# A nanobody against a helical face of a HEAT repeat protein

The surface covered by this nanobody lay near the C-terminal end of its target, a PBS lyase HEAT domain repeat-containing protein from Methanobacterium. It consisted of hydrophobic helical side chains bordered by polar and charged ones, together with part of the following loop. All complexes described here were modelled, and the binding outcomes were predicted from those models rather than measured.

Target sequence: MEMDEKDVAGLIENLNDPDWDVRNYIADILVKIGEPAINPLIKALKNDDLDIRMEAARVLGRIGNKKALTPLIGALKDEDVNFRKQAASAINKIIDKGTVPK

Starting nanobody: QVQLQESGGGSVQAGGSLRLSCVASGSTSNIILTDWYRQAPGKQRELVAGILINGVTRYGDFVKGRFTISRDNAKNTVYLQMDSLKPEDTAVYYCAAIVLLSDDDYETYWGHGTQVTVSS

Here is the predicted structure of the unmutated complex.
Amino acid sequence: MEMDEKDVAGLIENLNDPDWDVRNYIADILVKIGEPAINPLIKALKNDDLDIRMEAARVLGRIGNKKALTPLIGALKDEDVNFRKQAASAINKIIDKGTVPK
Amino acid sequence: QVQLQESGGGSVQAGGSLRLSCVASGSTSNIILTDWYRQAPGKQRELVAGILINGVTRYGDFVKGRFTISRDNAKNTVYLQMDSLKPEDTAVYYCAAIVLLSDDDYETYWGHGTQVTVSS
């Protein structure tokens, strides 16, 4: 799937949709896009909208690419406790994909 | 770059308690996550508990409130308090430190393990 940066940004701006099914559908698309979505999602960790920050962290954890690790560690300092917990969950998912013991 | 030493293992009766310690030395300032894992004979290593640099903790589903992970930054030590121990908790317990590298990468360092044996 080829997407330009503008198309990915549009998907991210809709991660706060009030309908759970719509949010999940958009998140699933972003996960399938993978690598091209990572930098836009990292930017979204600083979005003014808490719901977008929360969903960006969740999607980055689902993608599982270590490129998001340093920005997510920065998100552990956010004022919102729920976003800090989501960032921690994403960090754990990224690490688990790389370090699961036999 | 990072060395981990576990201690505190031993033999206890079911229902007993143990406190494991993981002392980190070397280049410890970039540790972002310290985990405890366990491995019983013939089984895969499984997560017991973890503590992130900001203090957020996580536990394996089997823990069910019986274990508590904590950290003393002054001593570079992570603890695992294990209460209400069961025979199925018998395993070698390993400390793992996840160290952030200067790029978008990380490295995992493992301790040598400490044996925990719970008799019925």
């Amino acid at each position: 799937m080829e997407m330009d940066e503008k198309d990915v940004a549009g998907l991210i701006e809709n991660l706060n949709d009030p309908d759970w099914d719509v949010r999940n559908y958009i998140a699933d698309i972003l996960v399938k896009i993978g690598e091209p979505a990572i930098n836009p999602l990292i930017k979204a960790l600083k979005n003014d909208d808490l719901d977008i920050r929360m969903e960006a962290a969740r999607v980055l954890g689902r993608i599982g690419n270590k490129k998001a690790l340093t920005p997510l560690i920065g998100a552990l300092k956010d004022e919102d406790v729920n976003f800090r917990k989501q960032a921690a969950s994403a960090i754990n998912k990224i690490i688990d994909k790389g370090t699961v013991p036999k | 770059q990072v060395q981990l030493q576990e201690s505190g293992g031993g033999s206890v009766q079911a229902g007993g308690s143990l406190r494991l310690s993981c002392v980190a030395s070397g280049s410890t300032s970039n540790i972002i996550l310290t985990d405890w894992y366990r491995q019983a004979p013939g089984k895969q290593r499984e997560l017991v508990a973890g503590i992130l640099i900001n203090g957020v903790t996580r536990y394996g589903d089997f823990v069910k409130g019986r274990f508590t992970i904590s950290r003393d930054n002054a001593k570079n030590t992570v603890y695992l308090q294990m209460d209400s121990l069961k025979p199925e908790d018998t395993a070698v317990y390993y400390c793992a430190a996840i160290v952030l590298l200067s790029d978008d990468d990380y490295e995992t360092y493992w301790g040598h393990g400490t044996q925990v044996t719970v008799s019925s």

Residues are numbered sequentially along each chain, not by an antibody scheme. At the start, all three of the binder's complementarity-determining regions (CDRs) touched the target. CDR1 lay against target Ile73 and Ile95, CDR2 against Leu76, Ala88, Asn92 and Asp96, and CDR3 against Lys66, Lys67, Leu69, Ile73 and Ile95. Each mutant was made from, and compared with, the best design so far, called the template.

## CDR3 beside target Leu69 and Ile95

The first edit was Y106F, and predicted affinity for the target improved. Tyr106 in CDR3 had rested on target Leu69 and Ile95 and formed a hydrogen bond to the Ile95 backbone. Phenylalanine gave up that bond but kept the packing and extended it to Lys66 and Gly98. This largely nonpolar site apparently suited a ring without a hydroxyl. The mutant became the template.

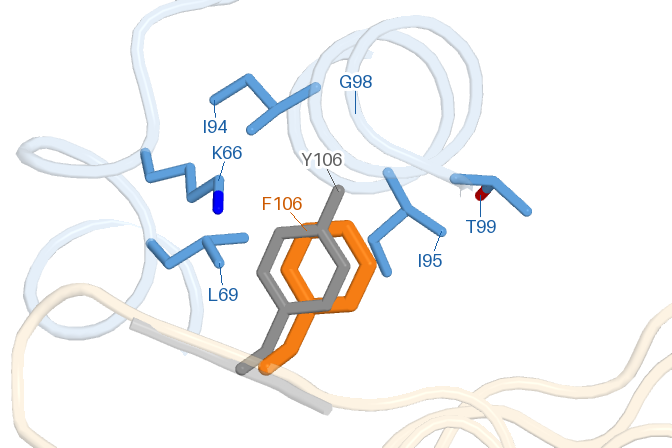
Y106F beside target Lys66, Leu69, Ile95 and Gly98, with the old side chain gray, the new one orange and target residues blue. Only one of the repeated predictions is pictured each time, with dashes for its possible hydrogen bonds; the discussion ignores those that don't recur across predictions.

With F106W, the binder was expected to bind about as avidly as before. The larger ring reached target Ile94 but left Lys66, while binder Asp104 gained hydrogen bonds to target Thr70. Tryptophan seemed to fit without net advantage, and Phe106 stayed.

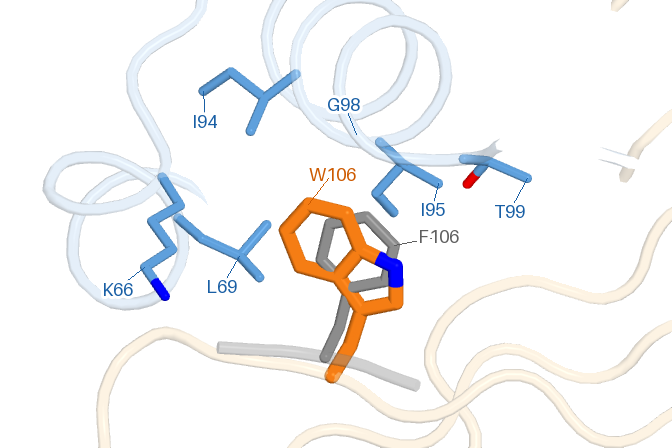
F106W near target Lys66, Leu69, Ile94 and Ile95.

## The CDR2 and CDR3 contacts

The modelled interaction suffered badly in the I32F/L52V/R58T mutant, for which no reliable binding geometry emerged. In the template, Ile32 of CDR1 met target Ile73; in CDR2, Leu52 covered target Ala88 and Arg58 formed a salt bridge with target Asp96. This mutant alone could not show which change mattered, and it was discarded.

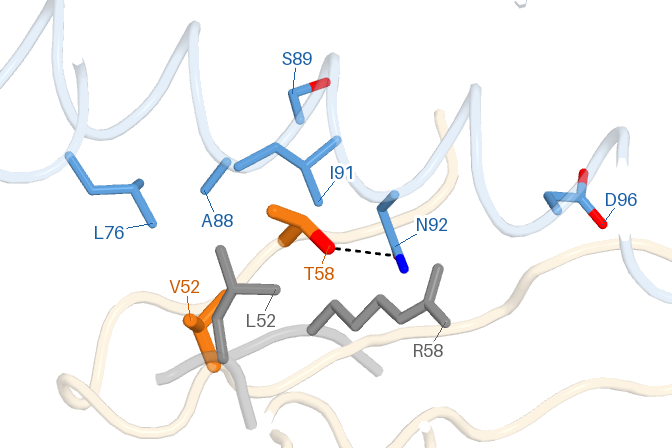
R58T and L52V near target Ala88, Asn92 and Asp96.

L100P/F106L/T108D seemed to hurt predicted binding severely and was also dropped. Binder Leu100 had lain against target Ile73, Phe106 had covered the Leu69 patch, and Thr108 had only grazed Thr99. The mutant could not be placed with confidence. Proline may have distorted CDR3, or the loss of the ring may have cost packing, but the edits were not separated.

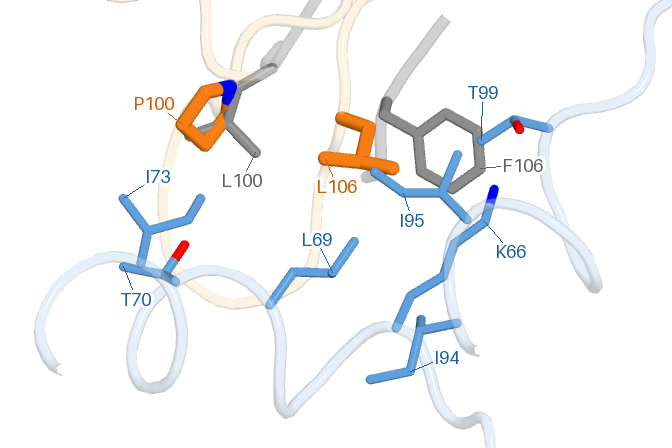
F106L and L100P near target Leu69, Ile73 and Ile95.

As far as predicted binding went, L52M/L100F/D104S was neutral. Binder Met52 spread from target Ala88 to Leu76 and Ile91, and Phe100 from Ile73 to Leu69 and Thr70. Ser104 kept the contact with target Lys67 and formed hydrogen bonds with Thr70 and the nearby backbone. These extra contacts brought no evident gain, so the template stood.

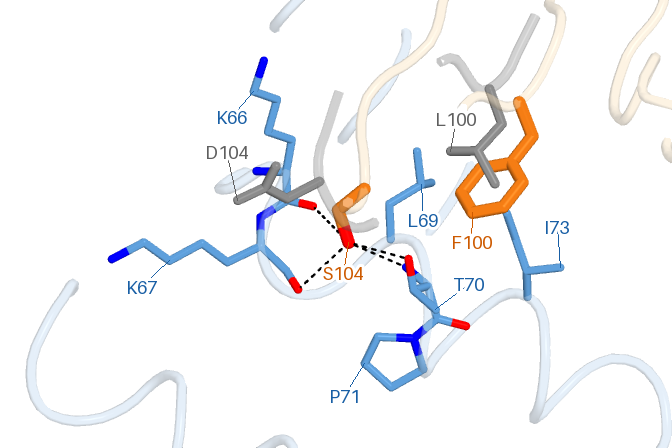
D104S and L100F near target Lys66, Lys67, Thr70 and Ile73.

The computed verdict on R58L/D105Q/F106Q was strongly destabilizing for binding. The edits removed the salt bridges from binder Arg58 to target Asp96 and from binder Asp105 to target Lys66, and replaced the Phe106 ring with a polar amide. Any of these could have contributed. No dependable complex was obtained, and the mutant was set aside.

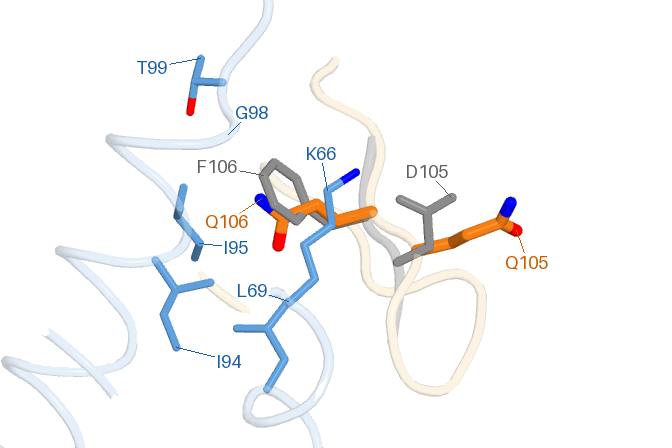
F106Q and D105Q, with the mutant laid onto the template's pose, near target Lys66, Leu69 and Ile95.

## Target Asn92 and Asp96, and the CDR3 flank

R58T was then made alone, and predicted affinity fell sharply, again without a convincing pose. Binder Arg58 had lain across target Asn92 to pair with Asp96, and the short, uncharged threonine presumably could do neither. This edit was thus sufficient to account for the loss in I32F/L52V/R58T, though it did not clear the other two. Arg58 stayed.

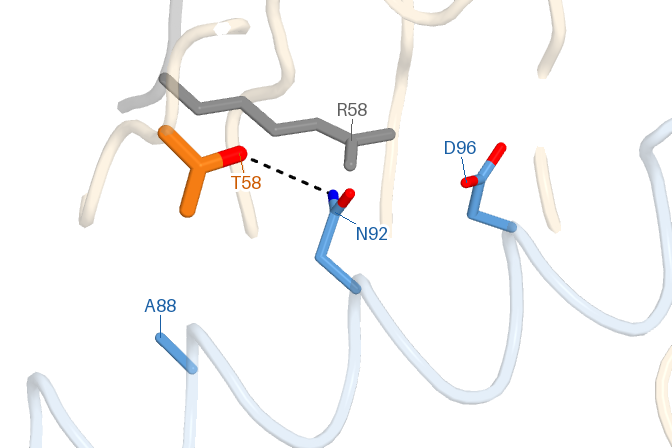
R58T near target Ala88, Asn92 and Asp96.

With L33R, the models suggested that the binder might well bind more avidly. Leu33 in CDR1 had simply rested on target Ile95. Arginine kept that contact and added a hydrogen bond to Asn92 and a salt bridge to Asp96. Its long hydrocarbon stem and charged tip probably suited this boundary between nonpolar and acidic surface. The mutant became the template.

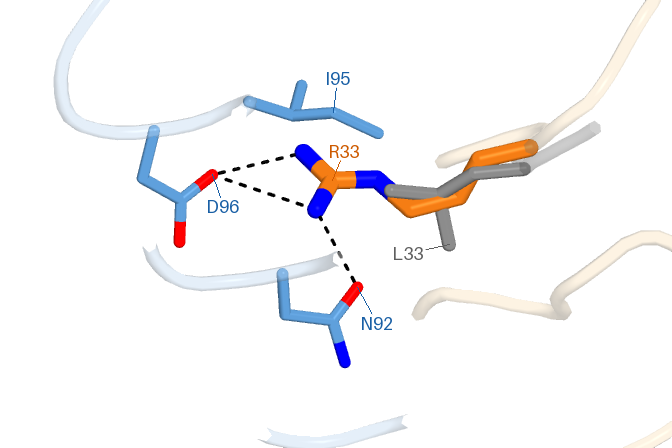
L33R beside target Asn92, Ile95 and Asp96.

The predicted interaction suffered greatly with R58Y/L100F/D104Q, which was not kept. Binder Tyr58 only brushed target Asn92 and made no salt bridge to Asp96. Phe100 covered target Leu69 and Ile73, as leucine had in this template, while Gln104 settled against Lys67 and binder Arg33 packed against Asn92. The missing salt bridge was the most obvious suspect.

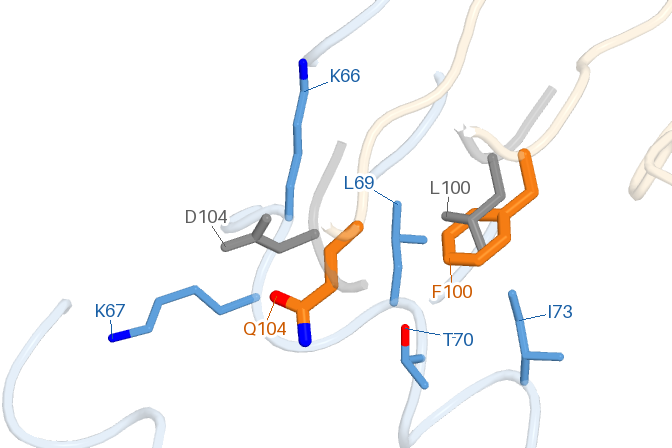
L100F and D104Q near target Lys67, Leu69 and Ile73.

S102A seemed not to matter for predicted binding. Neither serine nor alanine at this CDR3 position held a steady contact with the target. Binder Asp104 gained a hydrogen bond to the backbone of target Thr70, without apparent benefit, and the template was unchanged.

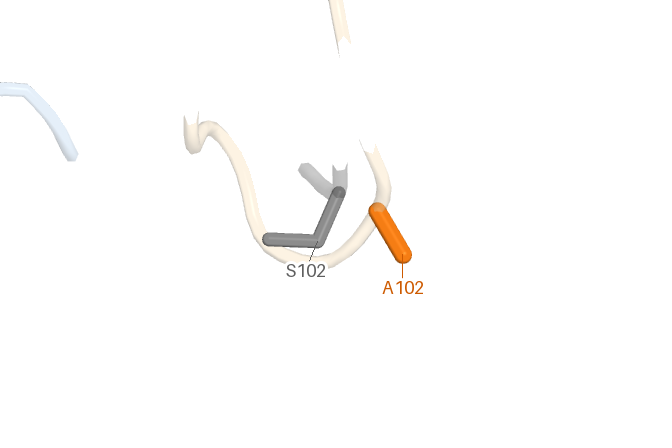
S102A, with no target residue close enough to be drawn.

For predicted binding, R33L/F106Y/T108I was highly detrimental. It reversed both accepted edits: binder Leu33 lost the links to target Asn92 and Asp96, and Tyr106 no longer reached Gly98. Binder Ile32 also left target Ile95. Closer packing of binder Ile108 on target Thr99 evidently did not compensate, and the mutant was discarded.

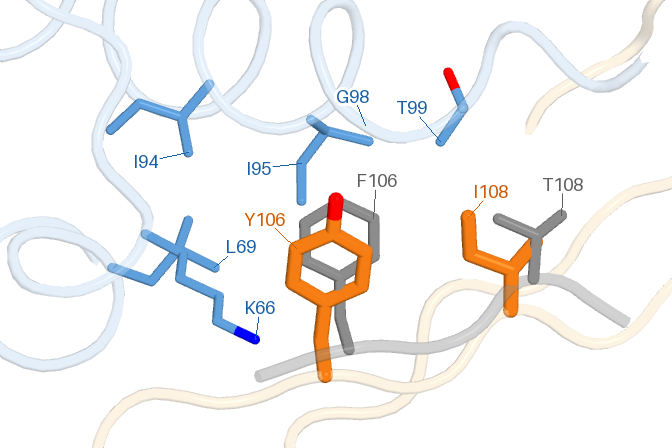
F106Y and T108I near target Leu69, Ile95, Gly98 and Thr99.

R58Y by itself was computed to be destabilizing for binding. Tyrosine still lay against target Asn92 but could not form the salt bridge to Asp96, suggesting that the charge mattered even with binder Arg33 present. The loss was smaller than in R58Y/L100F/D104Q, so the accompanying edits had probably added to that one. Arg58 was retained.

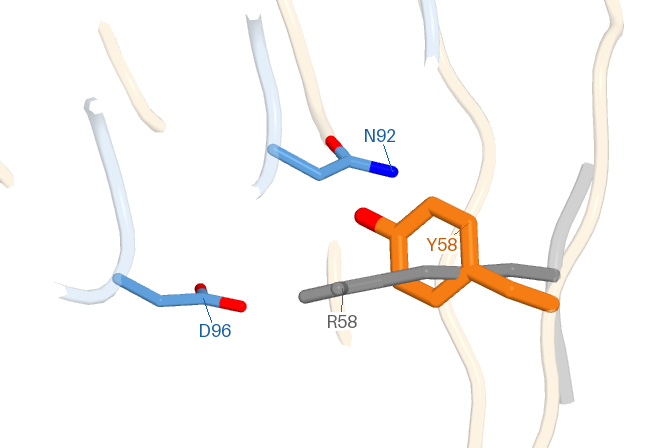
R58Y beside target Asn92 and Asp96.

## CDR1, CDR2 and the hydrophobic center

Next came I32V/N54V/D103S, for which predicted affinity worsened. The shorter binder Val32 kept target Ile73 but lost Ile95. Val54 in CDR2 met target Leu76 as asparagine had, and CDR3 position 103 made no lasting contact in either form. Reduced packing at position 32 was a plausible but unisolated cause, and the template stood.

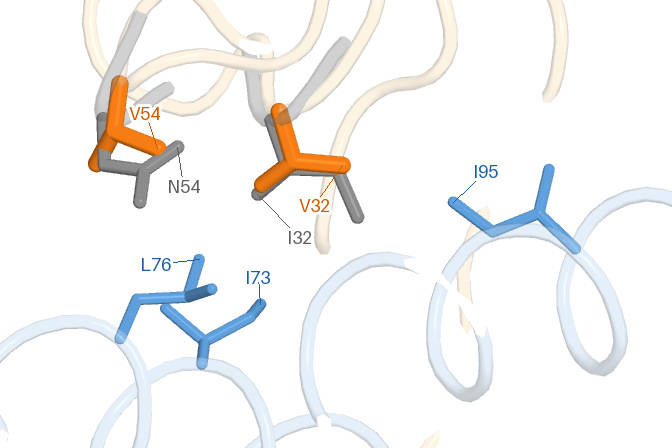
I32V and N54V near target Ile73, Leu76 and Ile95.

With V56T/I98V/S102A, the binder was expected to bind more avidly. Thr56 in CDR2 still lay on target Ala88, Val98 in CDR3 still met target Ile95, and Ala102 remained out of contact. Binder Asp104 gained a hydrogen bond to the target Thr70 backbone, but it had also done so with the neutral S102A alone. The contacts therefore did not explain the gain. All three edits passed into the template.

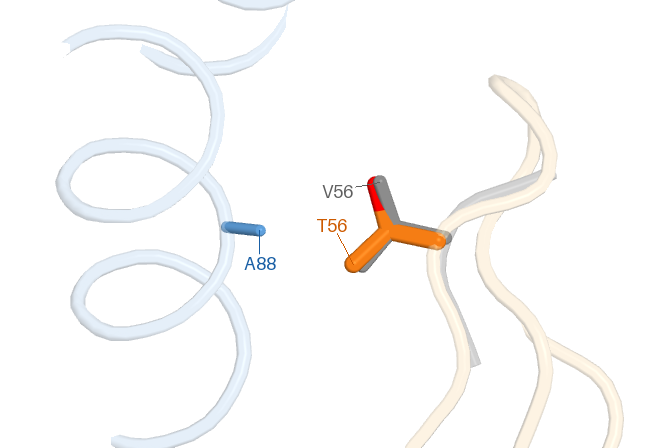
V56T beside target Ala88.

The modelled interaction suffered heavily with R33Y. Tyrosine kept a hydrogen bond to target Asn92 and packed on Asn92 and Ile95, but the salt bridge to Asp96 was gone. Binder Ile32 lost target Ile95, while Leu52 gained Leu76. Hydrogen bonding and packing apparently could not replace the charge pair, and Arg33 stayed.

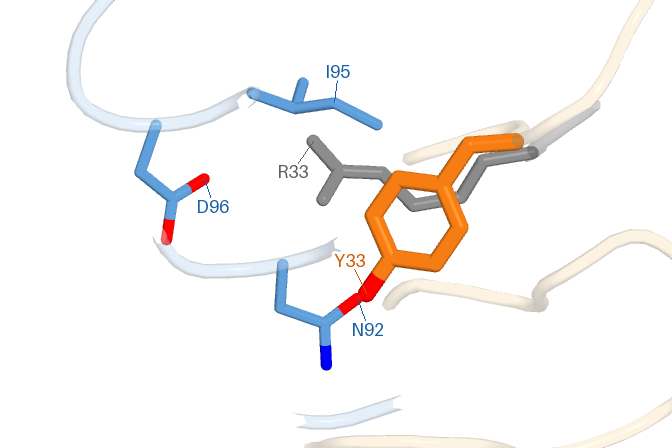
R33Y beside target Asn92, Ile95 and Asp96.

R33K/D105S/F106H seemed to hurt predicted binding and was not adopted. Although positively charged, binder Lys33 touched only target Ile95, lacking arginine's links to Asn92 and Asp96. Ser105 met target Lys66 without a salt bridge, and His106 lost Gly98. Binder Asp104 lost its contacts with target Lys67 and the Thr70 backbone, and binder Asp35 came near the like-charged target Asp96. Binder Asn54 gained a hydrogen bond to the target Leu76 backbone. No single edit could be blamed.

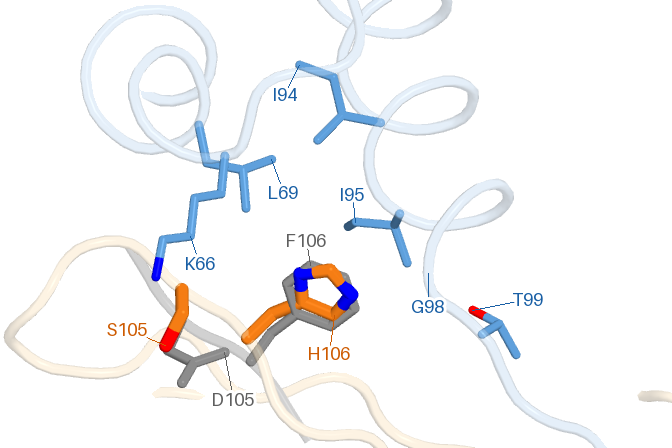
F106H and D105S near target Lys66, Leu69, Ile95 and Gly98.

As for predicted binding, L52F was neutral. The ring extended from target Ala88 to Ile91 and Asn92, and binder Asn54 and Arg58 gained hydrogen bonds. However, binder Ile32 and Arg33 lost target Ile95, and Phe106 lost Gly98. Gains and losses may have cancelled, and Leu52 remained.

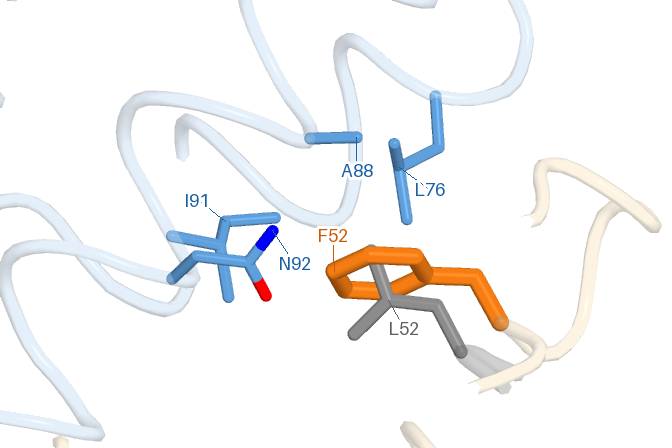
L52F near target Ala88, Ile91 and Asn92.

The computed verdict on I32W was strongly destabilizing for binding. Binder Ile32 had spanned target Ile73 and Ile95. Tryptophan left Ile73, reached Leu76, Ala88 and Ile91, and formed a hydrogen bond to Asn92. Binder Leu52, Asn54 and Thr56 all lost their original partners, although Leu52 and Leu100 found new ones. The bulky ring probably crowded CDR2 off its site, and the edit was rejected.

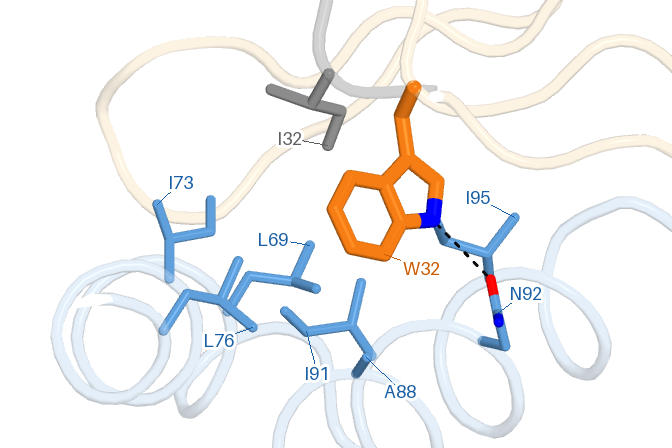
I32W among target Ile73, Leu76, Ala88, Ile91, Asn92 and Ile95.

With R33F, predicted affinity dropped steeply. Phenylalanine retained target Ile95 but offered nothing polar to Asn92 or Asp96. As with tyrosine, binder Ile32 lost target Ile95 and Leu52 gained Leu76. This again suggested that the site needed more than packing, and the template kept Arg33.

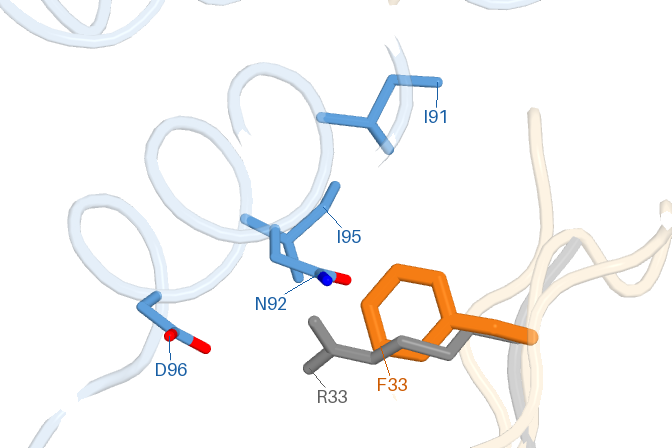
R33F beside target Asn92, Ile95 and Asp96.

## The interface as a whole

The best design was the template carrying L33R/V56T/I98V/S102A/Y106F. It was predicted to bind far better than the starting nanobody, and its interface was modelled with confidence.

Final nanobody: QVQLQESGGGSVQAGGSLRLSCVASGSTSNIIRTDWYRQAPGKQRELVAGILINGTTRYGDFVKGRFTISRDNAKNTVYLQMDSLKPEDTAVYYCAAVVLLADDDFETYWGHGTQVTVSS

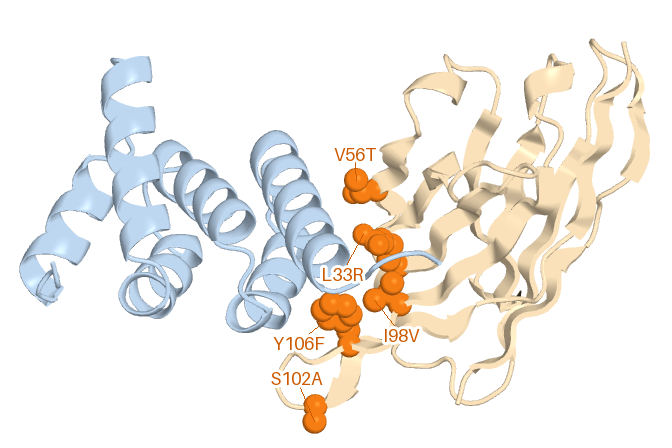
The final complex, with the target pale blue, the binder pale orange and side chains that differ from the start as orange spheres.

The predictions favored arginines at binder positions 33 and 58, both reaching past target Asn92 to pair with Asp96. Every mutant that replaced either one fared worse. They also favored phenylalanine at 106 against target Leu69, Ile95 and Gly98, where tryptophan did about as well and tyrosine less well. Isoleucine at 32 spanned target Ile73 and Ile95, supported by aliphatic residues at 98 and 100. Asp105 paired with target Lys66, although its contribution was never isolated, and Thr56 and Val98 were favored only as part of a combination.

Position 52 tolerated a larger hydrophobic side chain and position 102 tolerated alanine, neither with a gain on its own. The changes to avoid, by these predictions, were uncharged replacements for either arginine and a bulky ring such as tryptophan at 32. Additional contacts alone were a poor guide: the models preferred well-fitted hydrophobic packing around target Ile95, with arginine at its acidic edge.